Scientist: A tryptophan in a glycine-rich loop stands out at this site on an R3H domain-containing protein from Granulicella sp. WH15. The binder is an antibody Fv, numbered sequentially along each chain.

The target sequence: MSKLNNLSNRVVCFLNRVIRQSGLGLEFQVEIERRCDCGCGEDGLLVVFEGPDTDLLLANRSELLTALEHVTAAMLRLPASRRRVLSFDVGSLRAEREQRLYCEAAVAMNLVESTGRMYSFAPMVRRDRHILIHQLEDHGLHAESVGVGWHRHVVVYPSTGLAYGGVGSSPPAESSSGLSSGTSPSLGLT

The starting design: VH: EVQLVESGPSLVKPSQTLSLTCSVTGDSVTSHLWNWIRKFPGNKLEFMGYIDKHGFIHYKPSLKSRISITRDTSKNQYFLQLNSVTAEDTATYYCARSNLYEDDDTYAMDYWGQGTSVTVSS VL: DIQMTQTTSSLSASLGDGITISCRASQDIDSFLNWYQQKPDGTVKLLIYYTDSLHSGVPSRFSGSGSGTDYSLTISNLEQEDIATYFCQQAYNDSMTFGGGTKLEIK

Co-folded model of the target and the binder:
Amino acid sequence: MSKLNNLSNRVVCFLNRVIRQSGLGLEFQVEIERRCDCGCGEDGLLVVFEGPDTDLLLANRSELLTALEHVTAAMLRLPASRRRVLSFDVGSLRAEREQRLYCEAAVAMNLVESTGRMYSFAPMVRRDRHILIHQLEDHGLHAESVGVGWHRHVVVYPSTGLAYGGVGSSPPAESSSGLSSGTSPSLGLT
Amino acid sequence: EVQLVESGPSLVKPSQTLSLTCSVTGDSVTSHLWNWIRKFPGNKLEFMGYIDKHGFIHYKPSLKSRISITRDTSKNQYFLQLNSVTAEDTATYYCARSNLYEDDDTYAMDYWGQGTSVTVSS
Amino acid sequence: DIQMTQTTSSLSASLGDGITISCRASQDIDSFLNWYQQKPDGTVKLLIYYTDSLHSGVPSRFSGSGSGTDYSLTISNLEQEDIATYFCQQAYNDSMTFGGGTKLEIK
Repeated sequence: MSKLNNLSNRVVCFLNRVIRQSGLGLEFQVEIERRCDCGCGEDGLLVVFEGPDTDLLLANRSELLTALEHVTAAMLRLPASRRRVLSFDVGSLRAEREQRLYCEAAVAMNLVESTGRMYSFAPMVRRDRHILIHQLEDHGLHAESVGVGWHRHVVVYPSTGLAYGGVGSSPPAESSSGLSSGTSPSLGLT
Repeated sequence: EVQLVESGPSLVKPSQTLSLTCSVTGDSVTSHLWNWIRKFPGNKLEFMGYIDKHGFIHYKPSLKSRISITRDTSKNQYFLQLNSVTAEDTATYYCARSNLYEDDDTYAMDYWGQGTSVTVSS
Repeated sequence: DIQMTQTTSSLSASLGDGITISCRASQDIDSFLNWYQQKPDGTVKLLIYYTDSLHSGVPSRFSGSGSGTDYSLTISNLEQEDIATYFCQQAYNDSMTFGGGTKLEIK
């Protein structure tokens, strides 16, 4: 923990300077992000931005947010193997993502119950997969991460433990040209 | 110590099915992700497919119509079948284990078999 | 498919030298890059995973670097046992594509 506290202080000092010098209307909080409930992973830092200029961070597919994350990691001299120690997010984006994951879990639980087959979610980052798995397990369903690298996604199983060959959104083919649009339907399981 | 050993025929006739077995000791076929890889004459490696610890399977798209990967958890083995082989399937075939490195959310092949040479010839 | 290119197919170097082997991806692979060593006897070992993480038991004279599309394996203080072919491999997606290999010979 003392290493994370040192790293957190350095992140705070750097970002405060950047925000002050840029004049952007941004605030941030630094959170400890647990990587694994089993304690097998290394903890990390999550920086969550708020304020009126967060729309600038999110513009052009979060280009500025990503660049700021990269520059911050470089200023801290984090090697590639330690780059995932530091993650940046925006409060409104985080809230929208969590709502989307909740709705997707509700749809998946309904499909698994109605078909008796497992359901595969679209690929998503580790933080989102953990949120989704915890939510599904809180409702009594077994869920796991499968796939490699960028294709890693959640699979949820029926309570009876029946077949492979799940029903659900498969990862798209290698074409990744942002074809997703519209909101996921809410089925109101809550 | 984890060890992987490939076994199967060294010569297969065109249009037949190539069947290989990977026998695993020192680990369970249900605990990791397990791969088939081949090395062509000319030293080029090709990933063919995997079966993960949950039993989910991925095949290289160009092989999908001809390939099958299965496992037998009671014998601690996993298998490759490649249908309708041609001379272009002549290669050394490897099985390999992939470990998930949680901190990086990445797989790497940390144990390999020694390989088995397969020639496809009339 | 993500193409992995090792433009140098073979290298010759002297004992004690340092060398660098390059690997280029056809797209950004976000540091999901592994390095393997295949000895002349056919034995394959993992050297480095995730760009620069040294696999257990691998000597510290091996190191990796890179980002985006461009990656490198560096071997310092070459030893006779380093005679091998070196492969990069992307772990960015399920295709897990390998590079063409770079054969190292000692003069």

Colleague: That is the target's Trp150, in the loop running from Gly147 to Arg152. All the structures and binding effects here are inferred by computation, not observed.

Scientist: What does light-chain S31Q do, in CDR-L1?

Colleague: Predicted binding is about the same, so the parent stays. Ser31 only grazes the target's Arg83. The longer glutamine reaches the target's Ala80, but light-chain Asp52 stops packing there, so one contact may simply replace another.

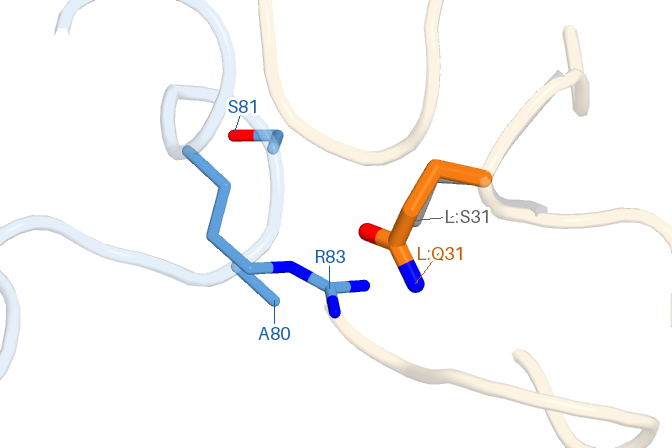
Light-chain S31Q near the target's Ala80, Ser81 and Arg83, with the old side chain gray, the new one orange and target residues blue. The close-ups each come from a single predicted structure, whose polar contacts are dashed; some don't hold up in repeat predictions, and the text doesn't count them.

Scientist: And heavy-chain Y107Q, in CDR-H3?

Colleague: It is expected to hurt badly. Tyr107 rests against the target's Val148 and hydrogen-bonds to its Arg152. The variant has no reliable pose, but glutamine can also form hydrogen bonds, so the ring is probably what is missed.

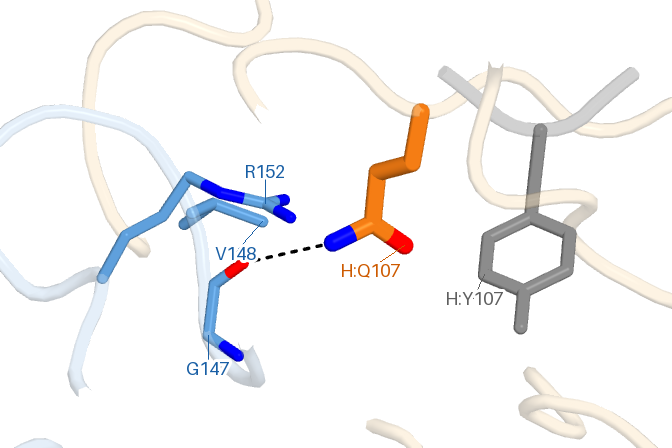
Heavy-chain Y107Q with the target's Gly147, Val148 and Arg152.

Scientist: What about light-chain S31G with F32I, both in CDR-L1?

Colleague: Predicted affinity is much lower. Ser31 makes little contact, while Phe32 lies against the target's Gly149, where a flat ring can approach the backbone closely. Branched isoleucine may fit less well, but no dependable pose emerges, and the two mutations can't be separated.

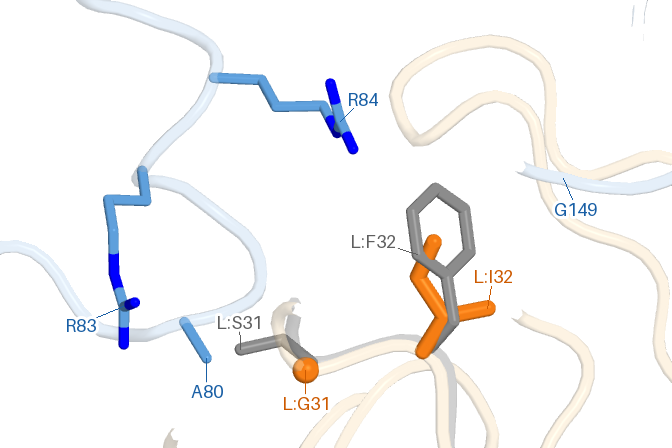
Light-chain S31G and F32I, overlaid on the parent's pose, with the target's Ala80, Arg83, Arg84 and Gly149.

Scientist: How does light-chain Y50I fare, in CDR-L2?

Colleague: The predicted effect is negative. Tyr50 covers the target's Ala80 and Ser81 and hydrogen-bonds to its Arg84. The variant can't be placed with confidence, though isoleucine lacks both the ring and the hydroxyl, and either could matter.

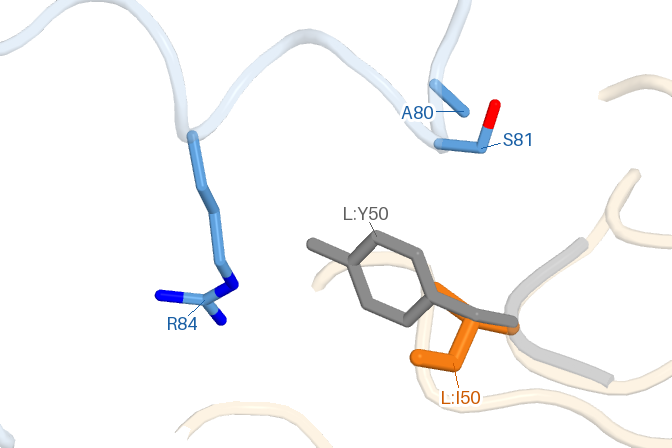
Light-chain Y50I, overlaid on the parent's pose, with the target's Ala80, Ser81 and Arg84.

Scientist: In the same loop, what about light-chain D52M with S53T?

Colleague: The pair is computed to be unfavorable. Asp52 hydrogen-bonds to the target's Ser81 and to the backbone there and at Ala80, while Ser53 just brushes Ser81. Methionine can't replicate those bonds, but without a trustworthy pose or separate variants, the cause stays open.

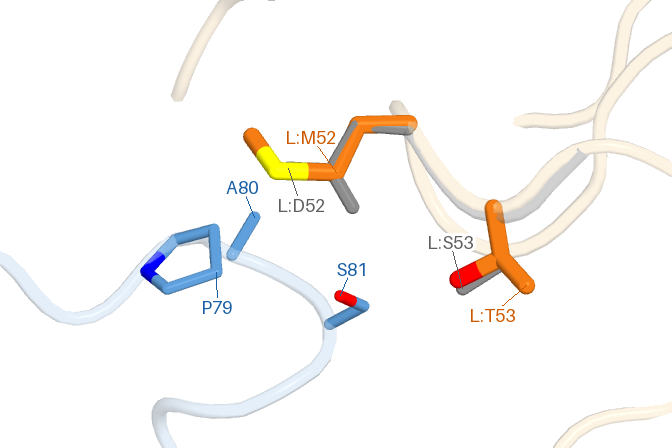
Light-chain D52M and S53T, overlaid on the parent's pose, with the target's Pro79, Ala80 and Ser81.

Scientist: Suppose light-chain Y50D comes with D94W, in CDR-L3.

Colleague: Predicted binding is far weaker, and the pose is uncertain. Aspartate removes the Tyr50 ring from the target's Ala80 and Ser81. Tryptophan brings bulk where Asp94 hydrogen-bonds to the target's His151 and Val148 backbone. Either could be responsible.

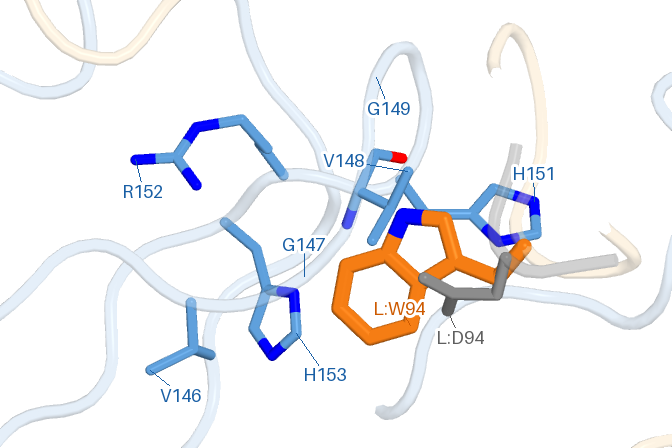
Light-chain D94W, overlaid on the parent's pose, beside the target's loop, including Val148, Gly149 and His151.

Scientist: What happens with heavy-chain N99A and D104S, in CDR-H3?

Colleague: Together they are expected to help, and this variant becomes the parent. Asn99 has no steady contact, and alanine only skims the target's Cys40. Asp104 grazes the target's Ser81, Arg84 and Arg126, and serine just Arg84. The pose shifts: heavy-chain Tyr101 meets Cys40 and Glu102 meets the target's Arg35, while light-chain Asp52 loses its Ala80 contacts and its bond to the Ser81 backbone. Smaller side chains may let the loop settle differently, though neither can be credited alone.

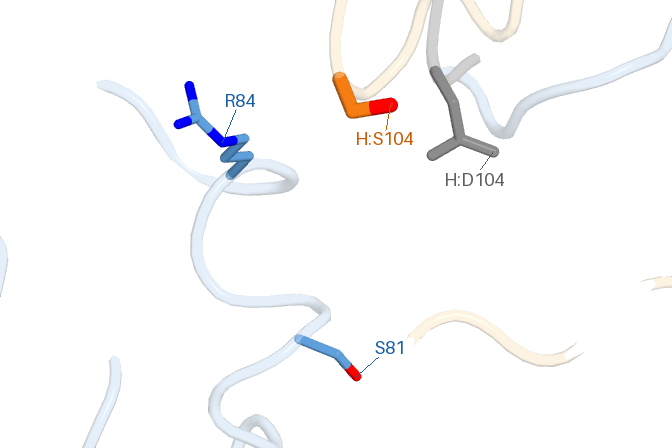
Heavy-chain D104S with the target's Ser81 and Arg84.

Scientist: And heavy-chain F56S, in CDR-H2, with D105W, in CDR-H3?

Colleague: The predicted effect is strongly negative, with no convincing pose. Phe56 sits on the target's Val146, Val155, Tyr157 and Pro171, a hydrophobic patch serine is too small to cover. Asp105 forms salt bridges with the target's Arg129 and Arg152, which tryptophan cannot. Both losses plausibly count.

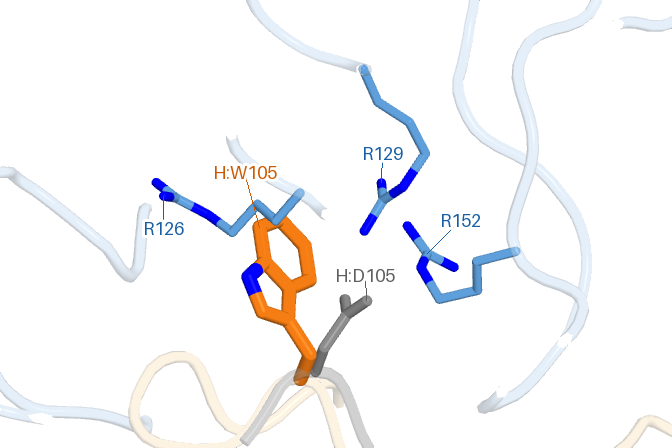
Heavy-chain D105W, overlaid on the parent's pose, with the target's Arg126, Arg129 and Arg152.

Scientist: What does light-chain Y92G do, in CDR-L3?

Colleague: Predicted affinity is higher, so it is carried forward. Tyr92 packs against the target's Trp150 and shares a backbone hydrogen bond with it. Glycine keeps that bond, and in a shifted pose light-chain Ile2, Ile29 and Asn93 all gain contact with Trp150, although Asp94 loses its bond to the Val148 backbone. Removing the ring seems to open a pocket for the tryptophan.

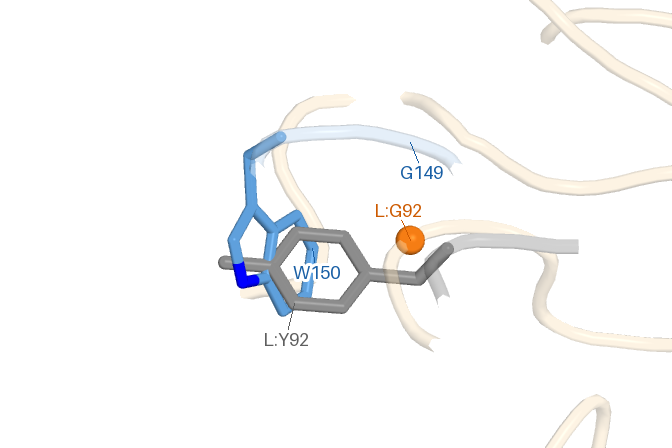
Light-chain Y92G with the target's Gly149 and Trp150.

Scientist: What about heavy-chain D105S with light-chain S53H?

Colleague: Predicted binding is weaker. Serine at 105 trades two salt bridges for a hydrogen bond to the target's Arg129. Light-chain Ser53, which in this parent hydrogen-bonds to the target's Arg84, becomes a histidine lying against Arg82. The pose moves, bringing more of the light chain onto the target's Ser81 but taking Tyr50 off Arg84. The lost charge is a likely cost, though it isn't isolated.

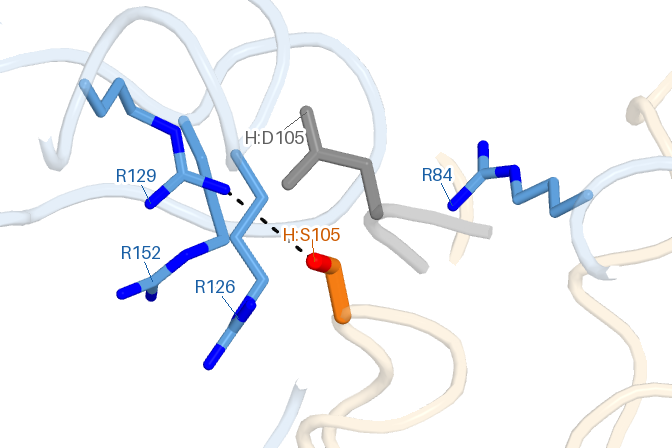
Heavy-chain D105S with the target's Arg84, Arg126, Arg129 and Arg152.

Scientist: And light-chain F32D?

Colleague: It is computed to be highly unfavorable. Phe32 now touches both Gly149 and Trp150 of the target. No reliable pose is found, but a small, charged side chain would presumably be a poor wall for the tryptophan's pocket.

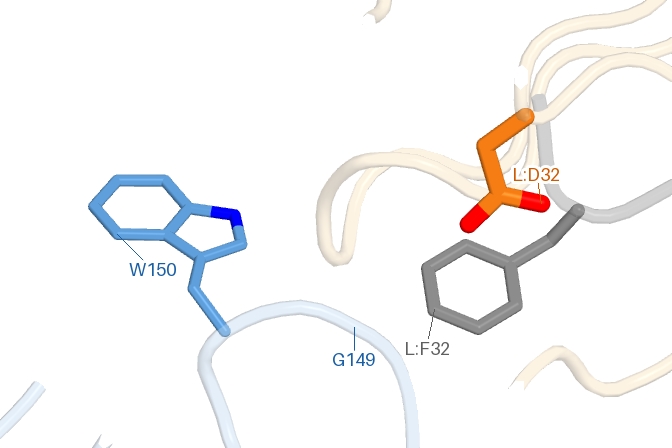
Light-chain F32D with the target's Gly149 and Trp150.

Scientist: How does light-chain M96S fare, in CDR-L3?

Colleague: Predicted affinity is essentially unchanged, and the parent keeps methionine. Met96 touches the target's Val148, while serine has no steady contact. As the pose shifts, light-chain Asn93 meets the target's His151, and Asp94 hydrogen-bonds to His151 and the Val148 backbone, which may compensate.

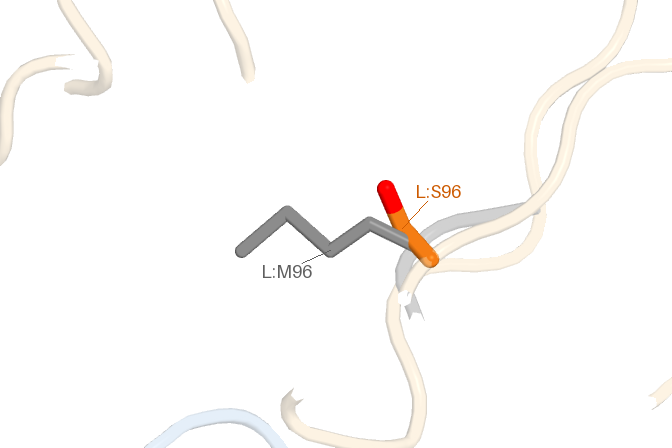
Light-chain M96S, with the parent overlaid on the new pose and no target residue close enough to draw.

Scientist: What about light-chain D52L with D94P?

Colleague: The predicted effect is positive, making this the new parent. By now Asp52 merely rests against the target's Ser81, and Asp94 hardly reaches its Val148. With a shift in pose, leucine covers Ala80 and Ser81, and proline meets Val148 and His151. Nonpolar side chains may suit spots where carboxylates have lost their hydrogen bonds. Neither mutation is isolated, and the earlier methionine at 52 came with a different parent and partner.

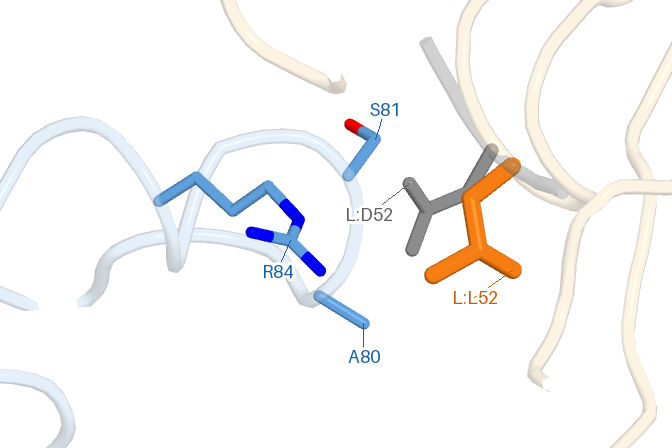
Light-chain D52L with the target's Ala80, Ser81 and Arg84.

Scientist: And heavy-chain L100S, in CDR-H3, with light-chain F32W?

Colleague: They are expected to hurt considerably. Leu100 lies along the target's Arg152, and serine hydrogen-bonds to it instead. Trp32 retains the contacts with the target's Gly149 and Trp150, but the pose shifts and light-chain Ile29 leaves Trp150. Heavy-chain Phe56 leaves the target's Val146, while Lys53 gains a salt bridge to its Glu144. The new polar contacts apparently don't repay the lost packing, whichever mutation is responsible.

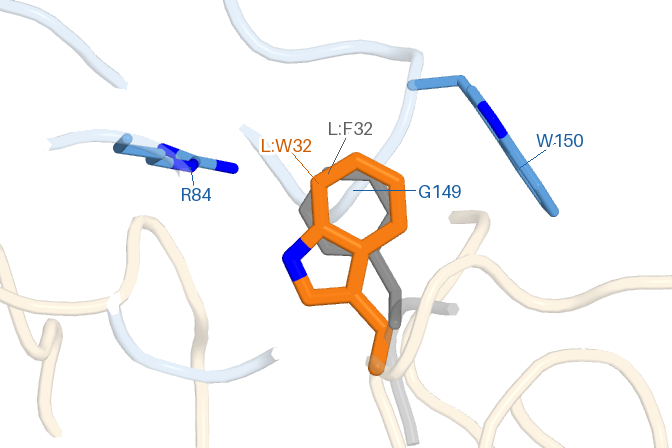
Light-chain F32W with the target's Arg84, Gly149 and Trp150.

Scientist: What does light-chain G92W do?

Colleague: Predicted affinity is lower. The new tryptophan keeps the backbone hydrogen bond and touches the target's Trp150 itself, but light-chain Ile2, Ile29 and Phe32 all lose contact with it. As with tyrosine, a large ring here seems to keep Trp150 out of the pocket.

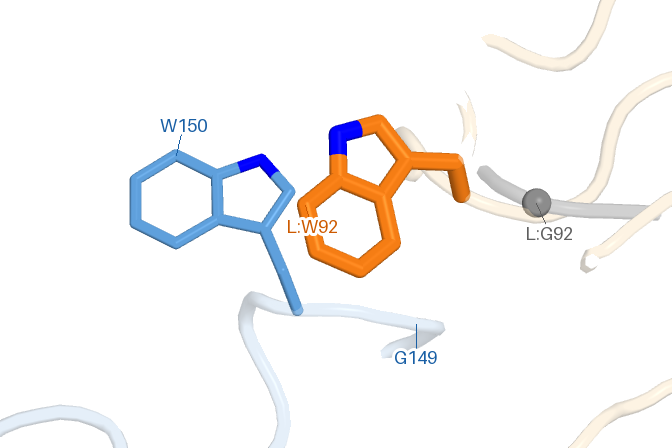
Light-chain G92W with the target's Gly149 and Trp150.

Scientist: And heavy-chain D52N with I57L, in CDR-H2?

Colleague: Predicted binding is much weaker. Position 52 grazes the target's Val146 with either side chain, and position 57 goes from no steady contact to brushing its Ala173. Light-chain Pro94 comes off the target's Val148, but the contacts don't explain so large a drop.

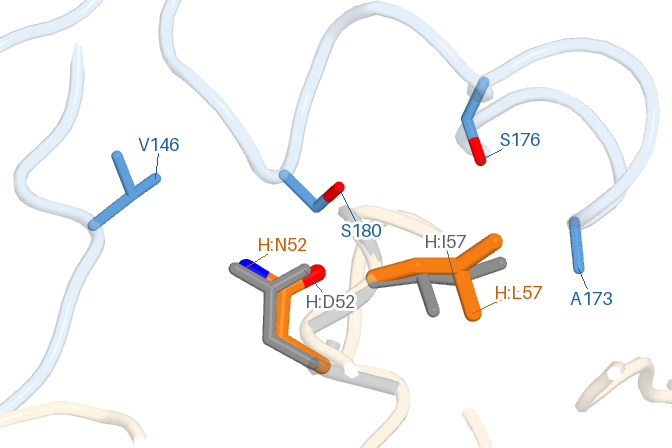
Heavy-chain D52N and I57L, with the parent overlaid on the new pose, near the target's Val146, Ala173, Ser176 and Ser180.

Scientist: Which design is best overall?

Colleague: The one with heavy-chain N99A and D104S and light-chain D52L, Y92G and D94P. Its predicted binding is far stronger than the starting design's, and the modelled interface is moderately confident.

Its sequence: VH: EVQLVESGPSLVKPSQTLSLTCSVTGDSVTSHLWNWIRKFPGNKLEFMGYIDKHGFIHYKPSLKSRISITRDTSKNQYFLQLNSVTAEDTATYYCARSALYEDSDTYAMDYWGQGTSVTVSS VL: DIQMTQTTSSLSASLGDGITISCRASQDIDSFLNWYQQKPDGTVKLLIYYTLSLHSGVPSRFSGSGSGTDYSLTISNLEQEDIATYFCQQAGNPSMTFGGGTKLEIK

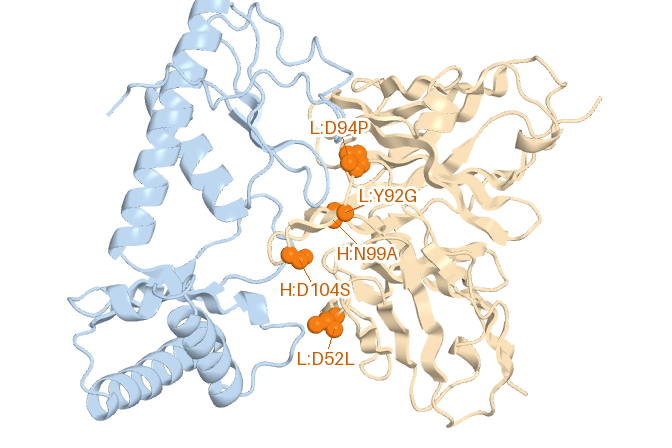
The final complex, with the target pale blue, the binder pale orange and the side chains that differ from the start as orange spheres.

Scientist: So what does this target want from a binder?

Colleague: The predictions favor room for its Trp150: glycine at light-chain 92, holding the backbone hydrogen bond, with Ile2, Ile29, Phe32 and Asn93 around the ring. They also favor tyrosine at heavy-chain 107, against the target's Val148, and at light-chain 50, against its Arg84. Light-chain 31 and 96 look more tolerant.

From paired mutations, and so less firmly, they favor an aromatic at heavy-chain 56 for the target's hydrophobic patch, leucine at heavy-chain 100 along its Arg152, and an acid at heavy-chain 105 for its Arg129 and Arg152. The same caution applies to small residues at heavy-chain 99 and 104, and to leucine and proline at light-chain 52 and 94.

They argue against large rings at light-chain 92, a carboxylate at light-chain 32, stripping the ring from either key tyrosine, and assuming that conservative changes in CDR-H2 are harmless.